User: The target is a ricin B lectin domain-containing protein from Actinomycetes.

Target sequence, possibly one domain of the protein: MPPIPVKPGVYRFYAHIIGPPALITAREHAVEHGLPVNTDRPLYPPILQEWAIQPAEPVPGAPYVISLADDFDEDASTNPGLVVTDQKLWANNVNRDQWTKWTFAPGIGGLQIIDEKDQLALKAGHFGQQIELVTPHKADFHQIWTLDFLRPIDG

Starting minibinder: SIEYFLEQFEKLDLKELVEEIKKEGVKLSTVKDAVRNILKVMGAEEGLSPEEFEELVELAFEEIKEALQ

Co-folded model of the target and the binder:
């Protein structure tokens, strides 16, 4: 299935599960592979829940990279970007070339967020659980996300 | 324009989505919401007036309804 083109910008990602909105959320402290990226409730301030989506390459149809929109660690040269290690979601400050490449596919009620290389989808866990990558299923509501556009990316 | 976004929508291969909708017995309102969400992330809501966006949603939804029959 051809990927859905997504307007570059800053987004929040909501999972459509029963209960409060479940957001893709970076943890505050890095461990072995970077910041664990978990499911969590809405936070205030939402700095760890706002993600920049940009094309990986300046070519039509390129997959996307996703990174934290704001730098919560002013000493870092780049914002942490989403990476997959051991079928779990992390954010780390490696070179942008090493960030996971993502495509977006339609699901029932929203979008799937697909690791282009391995063709696995992000799946929300319980609050506080690290997000895992799983086989795509368009009716599995825990892997269906709303991409809520917040603002353009400042250049 | 409505035409531009409808053309982009028509390029999507929605066969798997349509098959899953039939299998799950999903309400048409949920299907329309899925169409709306796709068009939103494509940037149509920012590129069109509210009236034009809703017209686009209706046109794209009609295409999906035809595929469901």
């Amino acid at each position: 299935m051809p990927p859905i083109p997504v307007k570059p910008g800053v987004y929040r990602f909501y999972a459509h599960i029963i209960g409060p909105p479940a957001l893709i959320t970076a943890r505050e402290h890095a461990v072995e592979h970077g910041l664990p990226v978990n499911t969590d409730r809405p936070l205030y301030p939402p700095i760890l829940q706002e993600w920049a989506i940009q094309p990986a390459e300046p070519v039509p149809g390129a997959p996307y990279v996703i990174s934290l929109a704001d730098d919560f660690d002013e000493d870092a040269s780049t914002n942490p970007g989403l990476v997959v290690t051991d079928q779990k979601l992390w954010a780390n400050n490696v070179n942008r070339d090493q960030w996971t490449k993502w495509t977006f596919a339609p699901g029932i009620g929203g979008l799937q967020i697909i690791d282009e290389k391995d063709q696995l989808a992000l799946k929300a866990g319980h609050f506080g659980q690290q997000i895992e990558l799983v086989t795509p299923h368009k009716a599995d509501f825990h892997q269906i996300w709303t991409l809520d556009f917040l603002r353009p990316i400042d250049g | 324009s409505i035409e531009y976004f409808l053309e982009q929508f028509e390029k999507l291969d929605l066969k798997e989505l349509v098959e899953e909708i039939k299998k799950e017995g999903v309400k048409l309102s949920t299907v329309k919401d899925a169409v709306r969400n796709i068009l939103k992330v494509m940037g149509a809501e920012e590129g069109l007036s509210p009236e034009e966006f809703e017209e686009l949603v209706e046109l794209a939804f009609e295409e999906i309804k035809e595929a469901l029959q």

All structures and binding effects here are predicted, not measured, and may be mistaken.

The binder's Ser29, in helix 3, has no lasting contact with the target. Should I prioritize Ser29Glu when choosing which binders to make?

Model: Yes, prioritize it; predicted binding rises. Glu29 makes no lasting contact either, so the interface doesn't explain the gain. Glutamate favors helices more than serine does and may steady helix 3. This mutant becomes the best design so far.

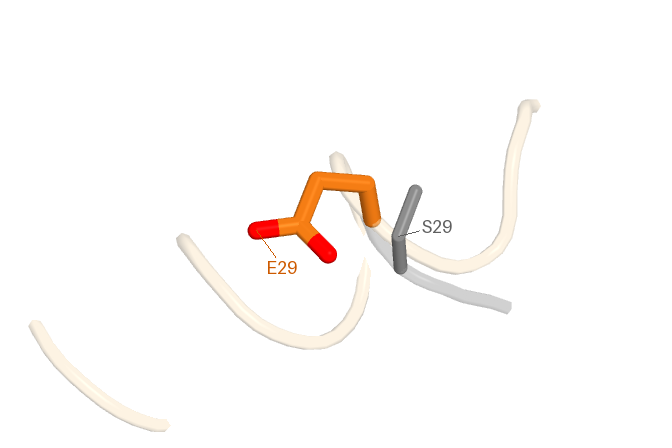
Ser29Glu, with the old side chain gray and the new one orange; target residues, blue in close-ups, are too distant to appear. These views use one predicted model apiece and draw its polar contacts as dashes; the text goes by what most predictions agree on, which may be fewer bonds.

User: Loop residue Leu14 touches the target's Pro106, and Leu17 in helix 2 lies against its Pro106, Gly107, Ile108 and Lys138. Is it true that Leu14Ile+Leu17Phe would leave predicted binding unaffected?

Model: No, predicted binding would drop sharply, and the mutant can't be placed reliably on the target. A rigid ring or a branch nearer the backbone may fit poorly around the target's Pro106, but either mutation could be responsible. Both leucines stay.

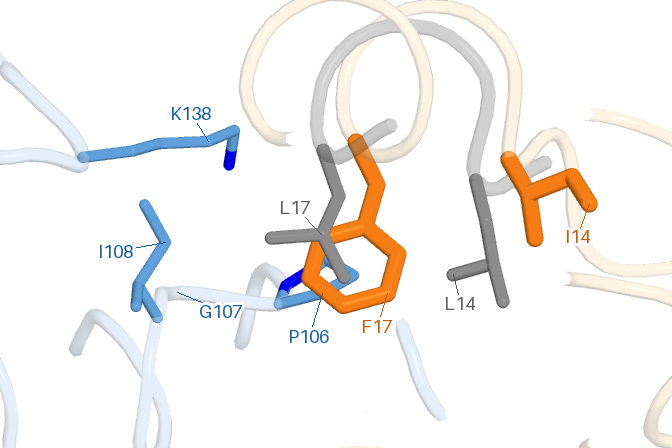
Leu14Ile+Leu17Phe beside the target's Pro106, Gly107, Ile108 and Lys138.

User: Asp13, in a binder loop, rests against the target's Met1. Should Asp13Phe be considered a downgrade from the best design so far?

Model: Yes, a large predicted downgrade, with no dependable bound arrangement to explain it. Aspartate often stabilizes turns, so an aromatic replacement may disturb this loop. Asp13 is kept.

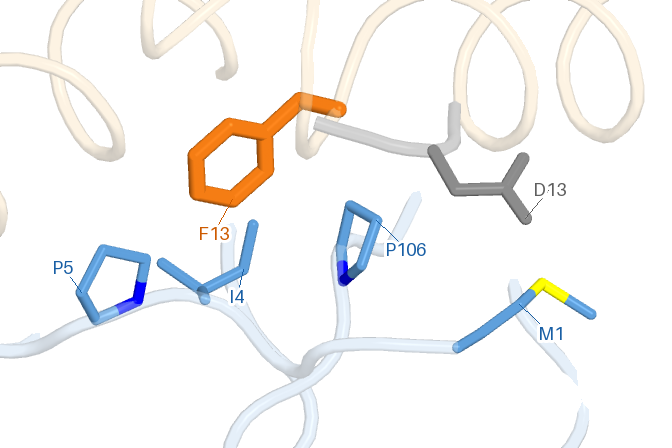
Asp13Phe laid onto the earlier design's pose, with the target's Met1, Ile4, Pro5 and Pro106.

User: In helix 3, Ile38 touches the target's Ile4. Val41 meets the target's Val6, Leu111 and Leu147 and forms a backbone-to-backbone hydrogen bond with its Lys7. Is Ile38Phe+Val41Trp expected to bind worse?

Model: Yes, far worse in the prediction, which finds no convincing way to seat it. These hydrophobic spots probably lack room for two aromatic rings, though the pair doesn't show what each costs. Neither is adopted.

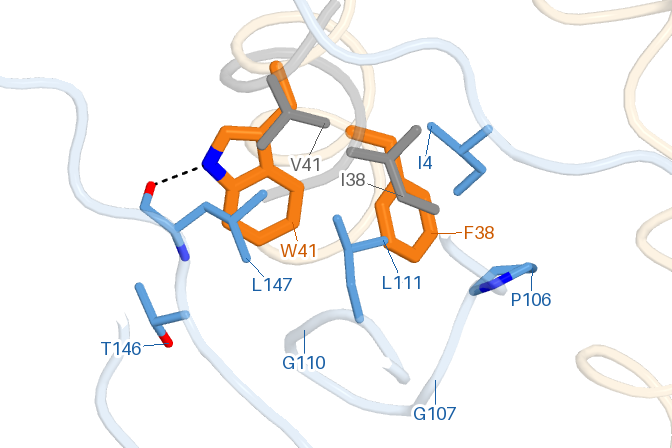
Ile38Phe+Val41Trp amid target residues including Ile4, Pro106, Leu111 and Leu147.

User: Loop residue Val26 leans on the target's Ile108. So if I introduce Val26Phe, does modelled binding go down?

Model: No, modelled binding holds about steady. Phe26 touches the target's Ile108 and also its Ala139. Elsewhere, binder Glu16 gains target Met1, while binder Met42 loses target Pro5. The position seems to have room for a ring without profiting from it, so Val26 stays.

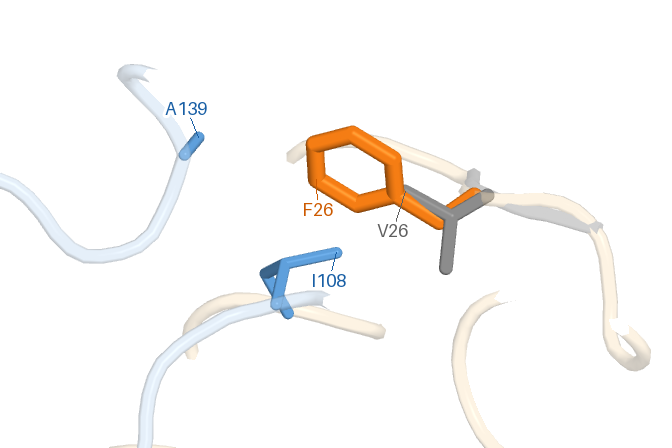
Val26Phe with the target's Ile108 and Ala139.

User: Ile21, in helix 2, also touches the target's Ile108. Should I prioritize Ile21Asp?

Model: No, deprioritize it; predicted binding falls. Asp21 trades that contact for a salt bridge with the target's Lys138. Binder Leu14 loses target Pro106, binder Leu17 loses target Gly107, and binder Leu12 shifts from the target's Ile4 to its Pro5. The charge pair apparently can't repay the lost hydrophobic packing.

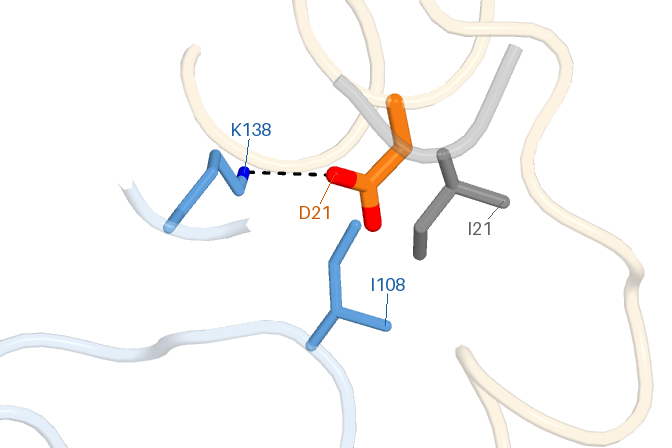
Ile21Asp with the target's Ile108 and Lys138.

User: Lys15 in helix 2 has no persistent target contact, and Asp33 in helix 3 only grazes the target's Gly109. Is it true that Lys15Arg+Asp33Tyr would leave computed binding unaffected?

Model: No, computed binding would rise. Arg15 stays out of the interface, while Tyr33 lies against the target's His16 and Gly109. A flat ring suits both a histidine and the exposed backbone of a glycine, making Tyr33 a plausible contributor, but its effect isn't isolated. Both mutations join the best design so far.

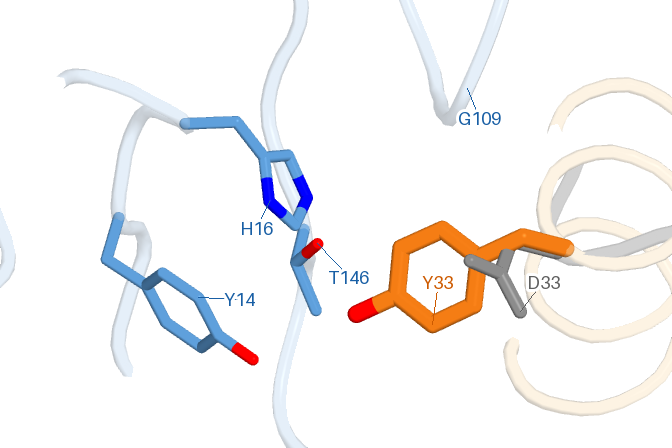
Asp33Tyr with the target's Tyr14, His16, Gly109 and Thr146.

User: Val41 sits against the target's Val6, Leu111 and Leu147, with a backbone hydrogen bond to its Lys7. I would like to know whether Val41Ala should be considered a downgrade.

Model: No, it is a large predicted upgrade. Ala41 keeps the backbone bond and, of the three hydrophobic target residues, touches only Leu111. Binder Glu24 also loses target Ile108, so the contacts alone don't explain the gain. A methyl group may let the helix settle more comfortably where the backbones meet, and alanine favors helices more than valine does. This mutant is now the best design so far.

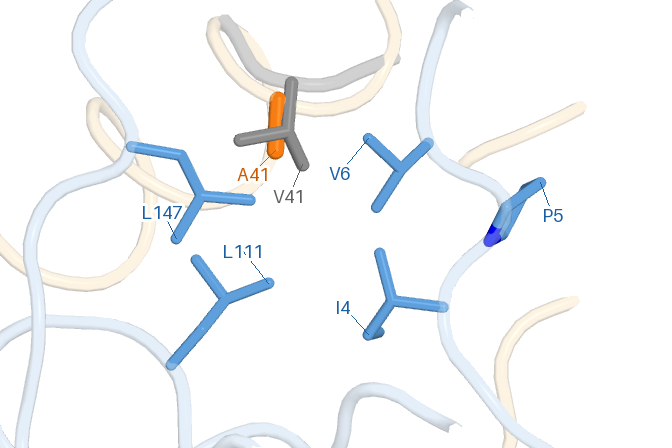
Val41Ala with the target's Ile4, Pro5, Val6, Leu111 and Leu147.

User: In helix 2, Leu17 spans the target's Pro106, Gly107, Ile108 and Lys138, while Lys22 makes no regular contact. Is Leu17Met+Lys22Arg expected to bind worse?

Model: Yes, it is predicted to bind worse, so it is set aside. Met17 keeps the target's Pro106 and Gly107 but loses its Ile108 and Lys138, and Arg22 finds no steady partner. The lost packing points toward methionine, though this pair alone can't establish that.

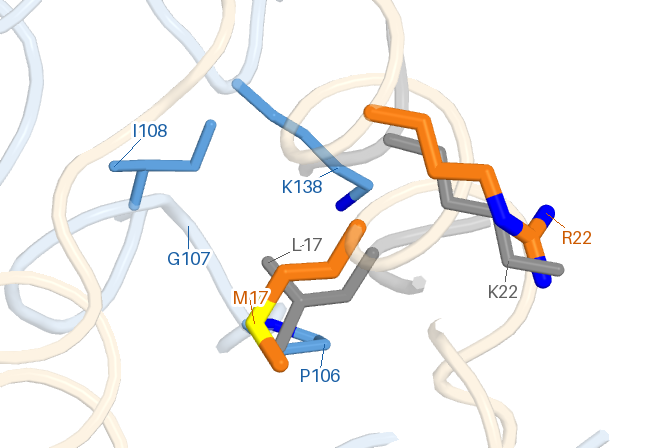
Leu17Met+Lys22Arg with the target's Pro106, Gly107, Ile108 and Lys138.

User: Ile21 and Val26 both press on the target's Ile108. So if I introduce Ile21Val+Val26Glu, does predicted binding go down?

Model: Yes, it drops in the prediction. Both new residues still touch the target's Ile108, binder Glu24 regains it, and binder Ala41 reaches target Leu147. The contacts therefore don't account for the drop. A shorter side chain and an added charge may make a poorer hydrophobic cover for that isoleucine. Neither mutation is kept.

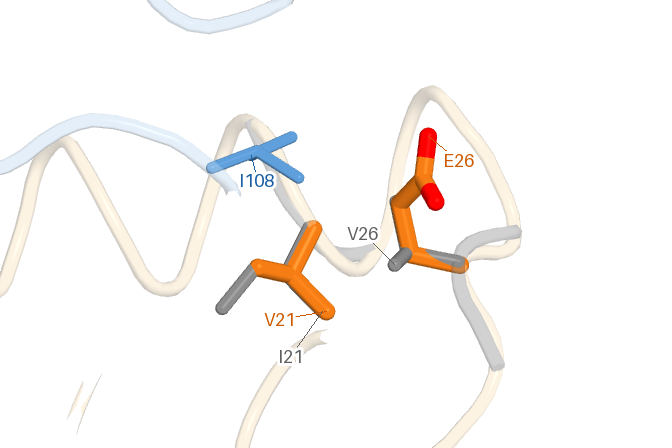
Ile21Val+Val26Glu around the target's Ile108.

User: In helix 3, Asn37 hydrogen-bonds to the target's Gly109 backbone and to its Thr146, which it also lies against. Ala41 meets the target's Lys7 backbone and Leu111. Should I prioritize Asn37Glu+Ala41Arg?

Model: No, deprioritize it; predicted binding falls steeply, and no trustworthy complex emerges. Glutamate lacks asparagine's side-chain hydrogen-bond donor, and arginine is probably too long for the space alanine occupies. Either could unseat the helix.

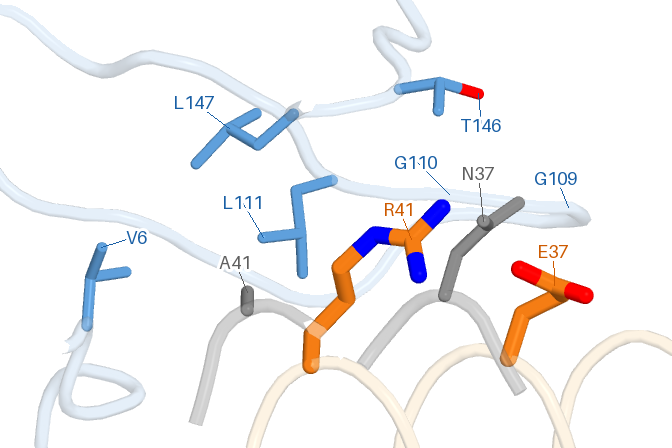
Asn37Glu+Ala41Arg with target residues including Val6, Gly109, Leu111 and Thr146.

User: Leu17 covers the target's Pro106 to Ile108 and Lys138. One helical turn along, Glu20 touches the target's Ile108, Lys138 and Ala139. Is it true that Leu17Met+Glu20Leu would leave modelled binding unaffected?

Model: No, modelled binding would drop. Met17 only brushes leucine's former partners, and Leu20 keeps the target's Lys138 and Ala139 but not its Ile108. Binder Glu24 loses target Ala139, although binder Ala41 gains target Leu147. Helix 2 seems to sit more loosely, and removing a negative charge near the target's lysine may also hurt. The pair is dropped.

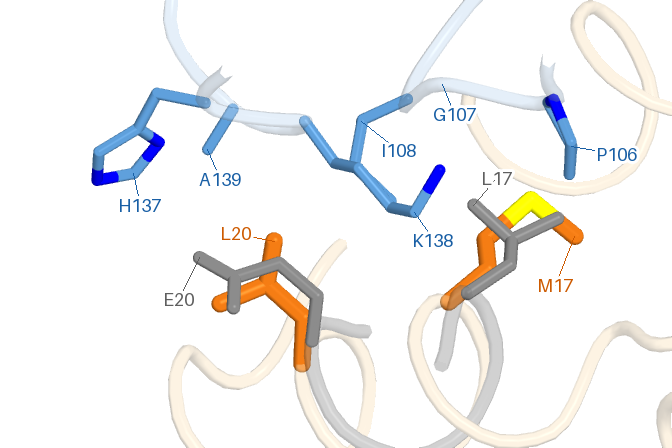
Leu17Met+Glu20Leu with the target's Pro106 to Ile108 and His137 to Ala139.

User: Glu24, in helix 2, touches the target's Ala139. Should Glu24His be considered a downgrade from the best design so far?

Model: No, it is predicted to be essentially a lateral move. His24 keeps the same contact, while binder Glu20 loses target Ile108. Position 24 doesn't appear to need a negative charge, but with nothing gained, Glu24 remains.

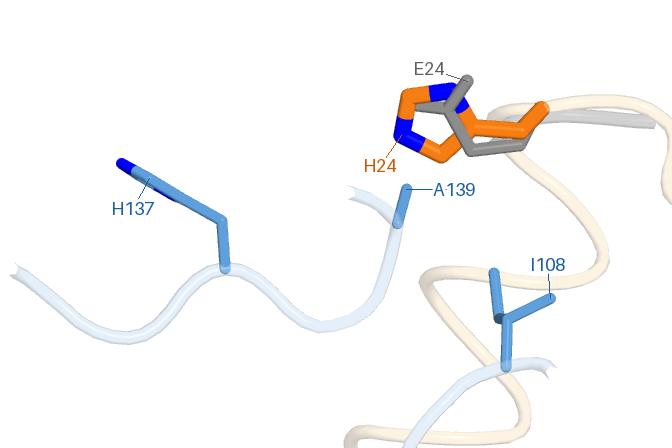
Glu24His with the target's Ile108, His137 and Ala139.

User: Back to Leu17 and its contacts with the target's Pro106, Gly107, Ile108 and Lys138: is Leu17Met alone expected to bind worse?

Model: Yes, predicted binding is worse. Met17 holds only the target's Pro106 and Gly107. This mutation is costly by itself and could explain both double mutants that contain it. Leucine's forked tip probably fills the site better than methionine's flexible, unbranched chain, and Leu17 stays.

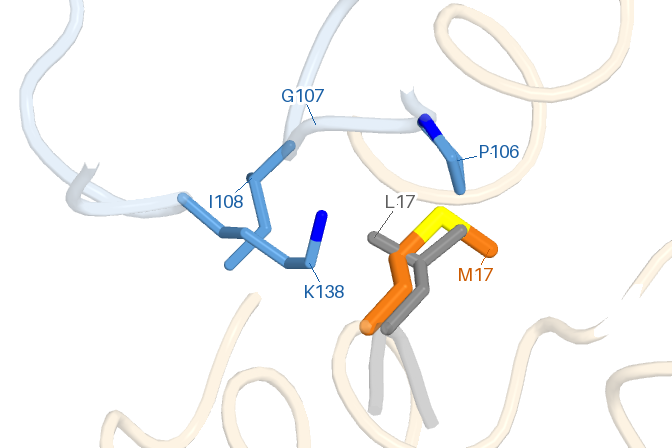
Leu17Met with the target's Pro106, Gly107, Ile108 and Lys138.

User: Asn37 hydrogen-bonds to the target's Gly109 backbone and Thr146. So if I introduce Asn37Tyr, does computed binding go down?

Model: Yes, computed binding drops heavily, and the binder's placement becomes uncertain. Tyrosine can form hydrogen bonds too, but its hydroxyl sits beyond a bulky ring and probably can't reproduce the geometry of the short amide. Asn37 is retained.

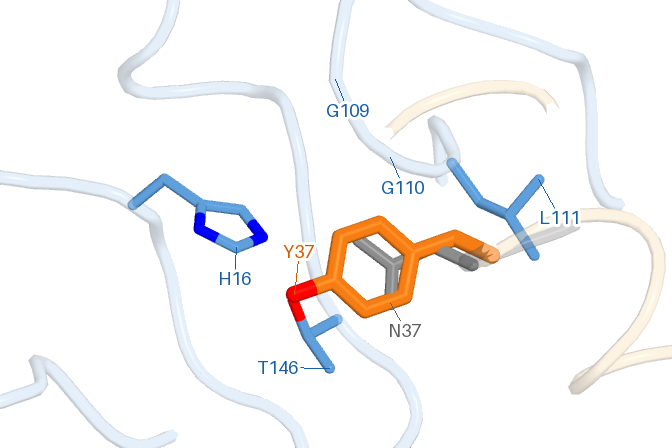
Asn37Tyr with the target's His16, Gly109, Gly110, Leu111 and Thr146.

User: Glu20 contacts the target's Ile108, Lys138 and Ala139, and Ala34 in helix 3 rests on its Gly109. Should I prioritize Glu20Leu+Ala34Leu?

Model: No, deprioritize it; predicted binding falls a long way. Leu20 touches the target's Ile108 and Lys138, and Leu34 its Gly109 and Gly110. However, the binder's Leu17 and Ile21 both lose target Ile108, and its Glu24 loses target Ala139. Extra bulk against the glycines may push that target loop away from helix 2, though neither mutation is seen alone.

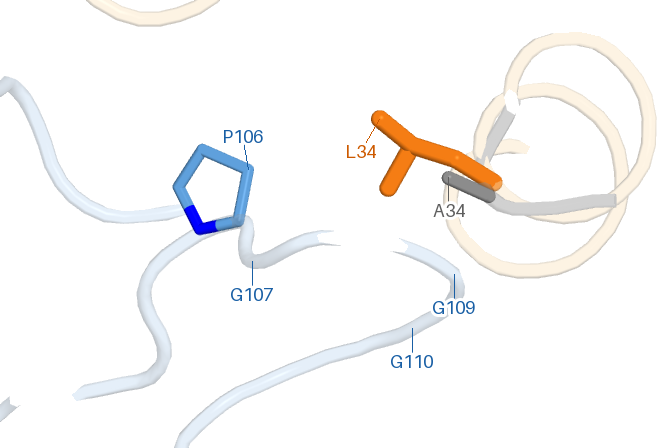
Ala34Leu with the target's Pro106, Gly107, Gly109 and Gly110.

User: Ala41 touches the target's Leu111 and bonds to its Lys7 backbone. Is it true that Ala41Arg by itself would leave predicted binding unaffected?

Model: No, predicted binding would drop sharply, with no reliable bound position even though the binder's Asn37 is intact. Together with alanine's advantage over valine, this suggests a tight, nonpolar site that can't house a long, charged side chain. Ala41 stays.

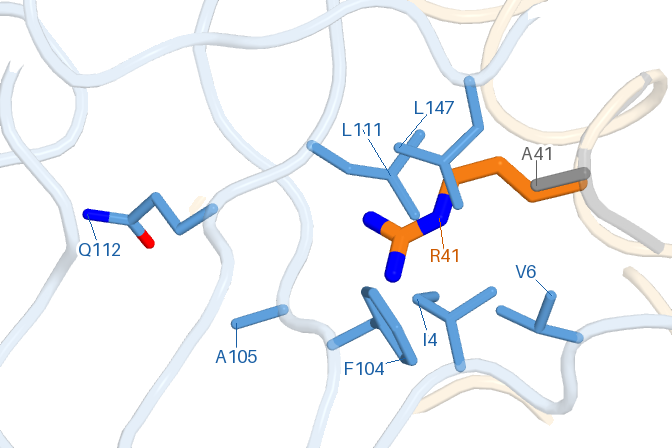
Ala41Arg laid onto the earlier design's pose, with target residues including Ile4, Val6, Leu111 and Leu147.

User: Glu16 in helix 2 just skims the target's Lys138, and loop residue Glu46 lies against its Phe149. I would like to know whether Glu16Ile+Glu46Gln counts as a downgrade.

Model: No, the prediction makes it essentially a lateral move. Ile16 settles against the target's Lys138, and Gln46 against its Lys7 and Phe149. Contact with target Ile108 passes from binder Glu20 to binder Glu24. The added packing may be offset by losing negative charges near the two lysines. The best design so far is unchanged.

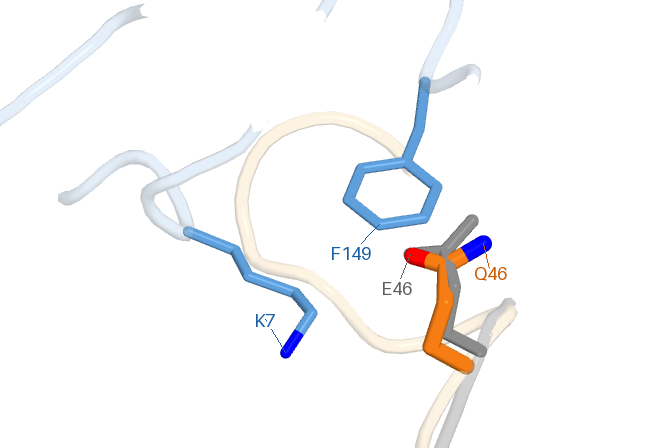
Glu46Gln with the target's Lys7 and Phe149.

User: Phe9, in helix 1, has no sustained target contact, while Asn37 bonds to the target's Gly109 and Thr146. Is Phe9Leu+Asn37Glu expected to bind worse?

Model: Yes, it is predicted to bind far worse and is not kept. Leu9 stays off the target, and Glu37 loses the hydrogen bonds, only grazing the target's Gly110, Leu111, Thr146 and Leu147. Binder Ala41 loses target Leu111, although the binder's Glu24 and Met42 gain the target's Ile108 and Ile4, respectively. Losing the amide is a likely cause, but Phe9Leu could also weaken the binder's own fold.

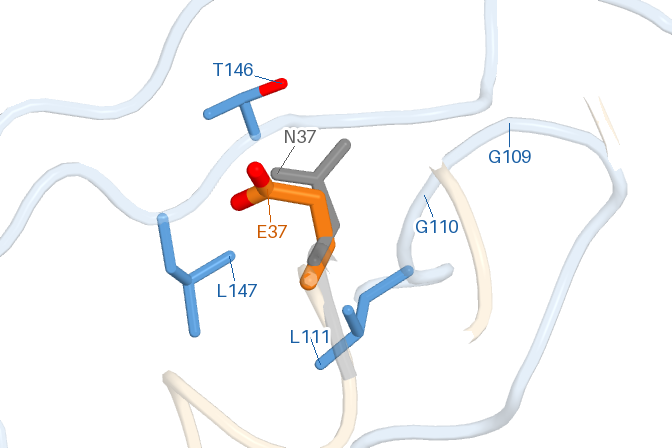
Asn37Glu with the target's Gly109, Gly110, Leu111, Thr146 and Leu147.

User: Which design comes out best overall?

Model: The one carrying Lys15Arg+Ser29Glu+Asp33Tyr+Val41Ala. It is predicted to bind far better than the starting design, and its interface is modelled with confidence.

Its sequence is: SIEYFLEQFEKLDLRELVEEIKKEGVKLETVKYAVRNILKAMGAEEGLSPEEFEELVELAFEEIKEALQ

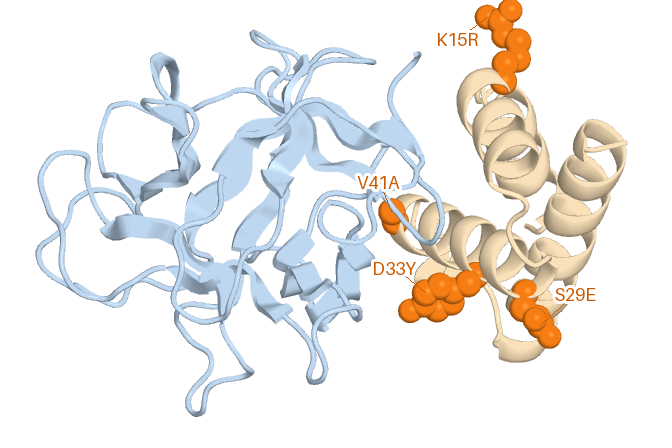
The whole final complex, with the target pale blue, the binder pale orange and the side chains that differ from the start as orange spheres.

User: What does this target want from a binder?

Model: The predictions favor a helix 3 that lies close against the target. That means a small alanine at position 41, beside the target's Leu111 and Lys7 backbone, and asparagine at 37 to hydrogen-bond with its Gly109 and Thr146. Alanine at 34 and tyrosine at 33 both cover target Gly109, and the tyrosine hydrogen-bonds to target His16 in the final model, though the evidence for each comes from a double mutant.

They also favor branched hydrophobic side chains in helix 2, with Leu17 along the target's Pro106 to Ile108 and Ile21 on that same isoleucine. In the preceding binder loop, aspartate at 13 is much preferred to phenylalanine. Away from the interface, glutamate at 29 helps, while position 24 tolerates histidine and position 26 phenylalanine.

The predictions argue against bulk where helix 3 meets the target most closely, especially tyrosine at 37 or arginine at 41. They also disfavor methionine at 17 and trading hydrophobic cover of the target's Ile108 for a charge, even one that forms a salt bridge.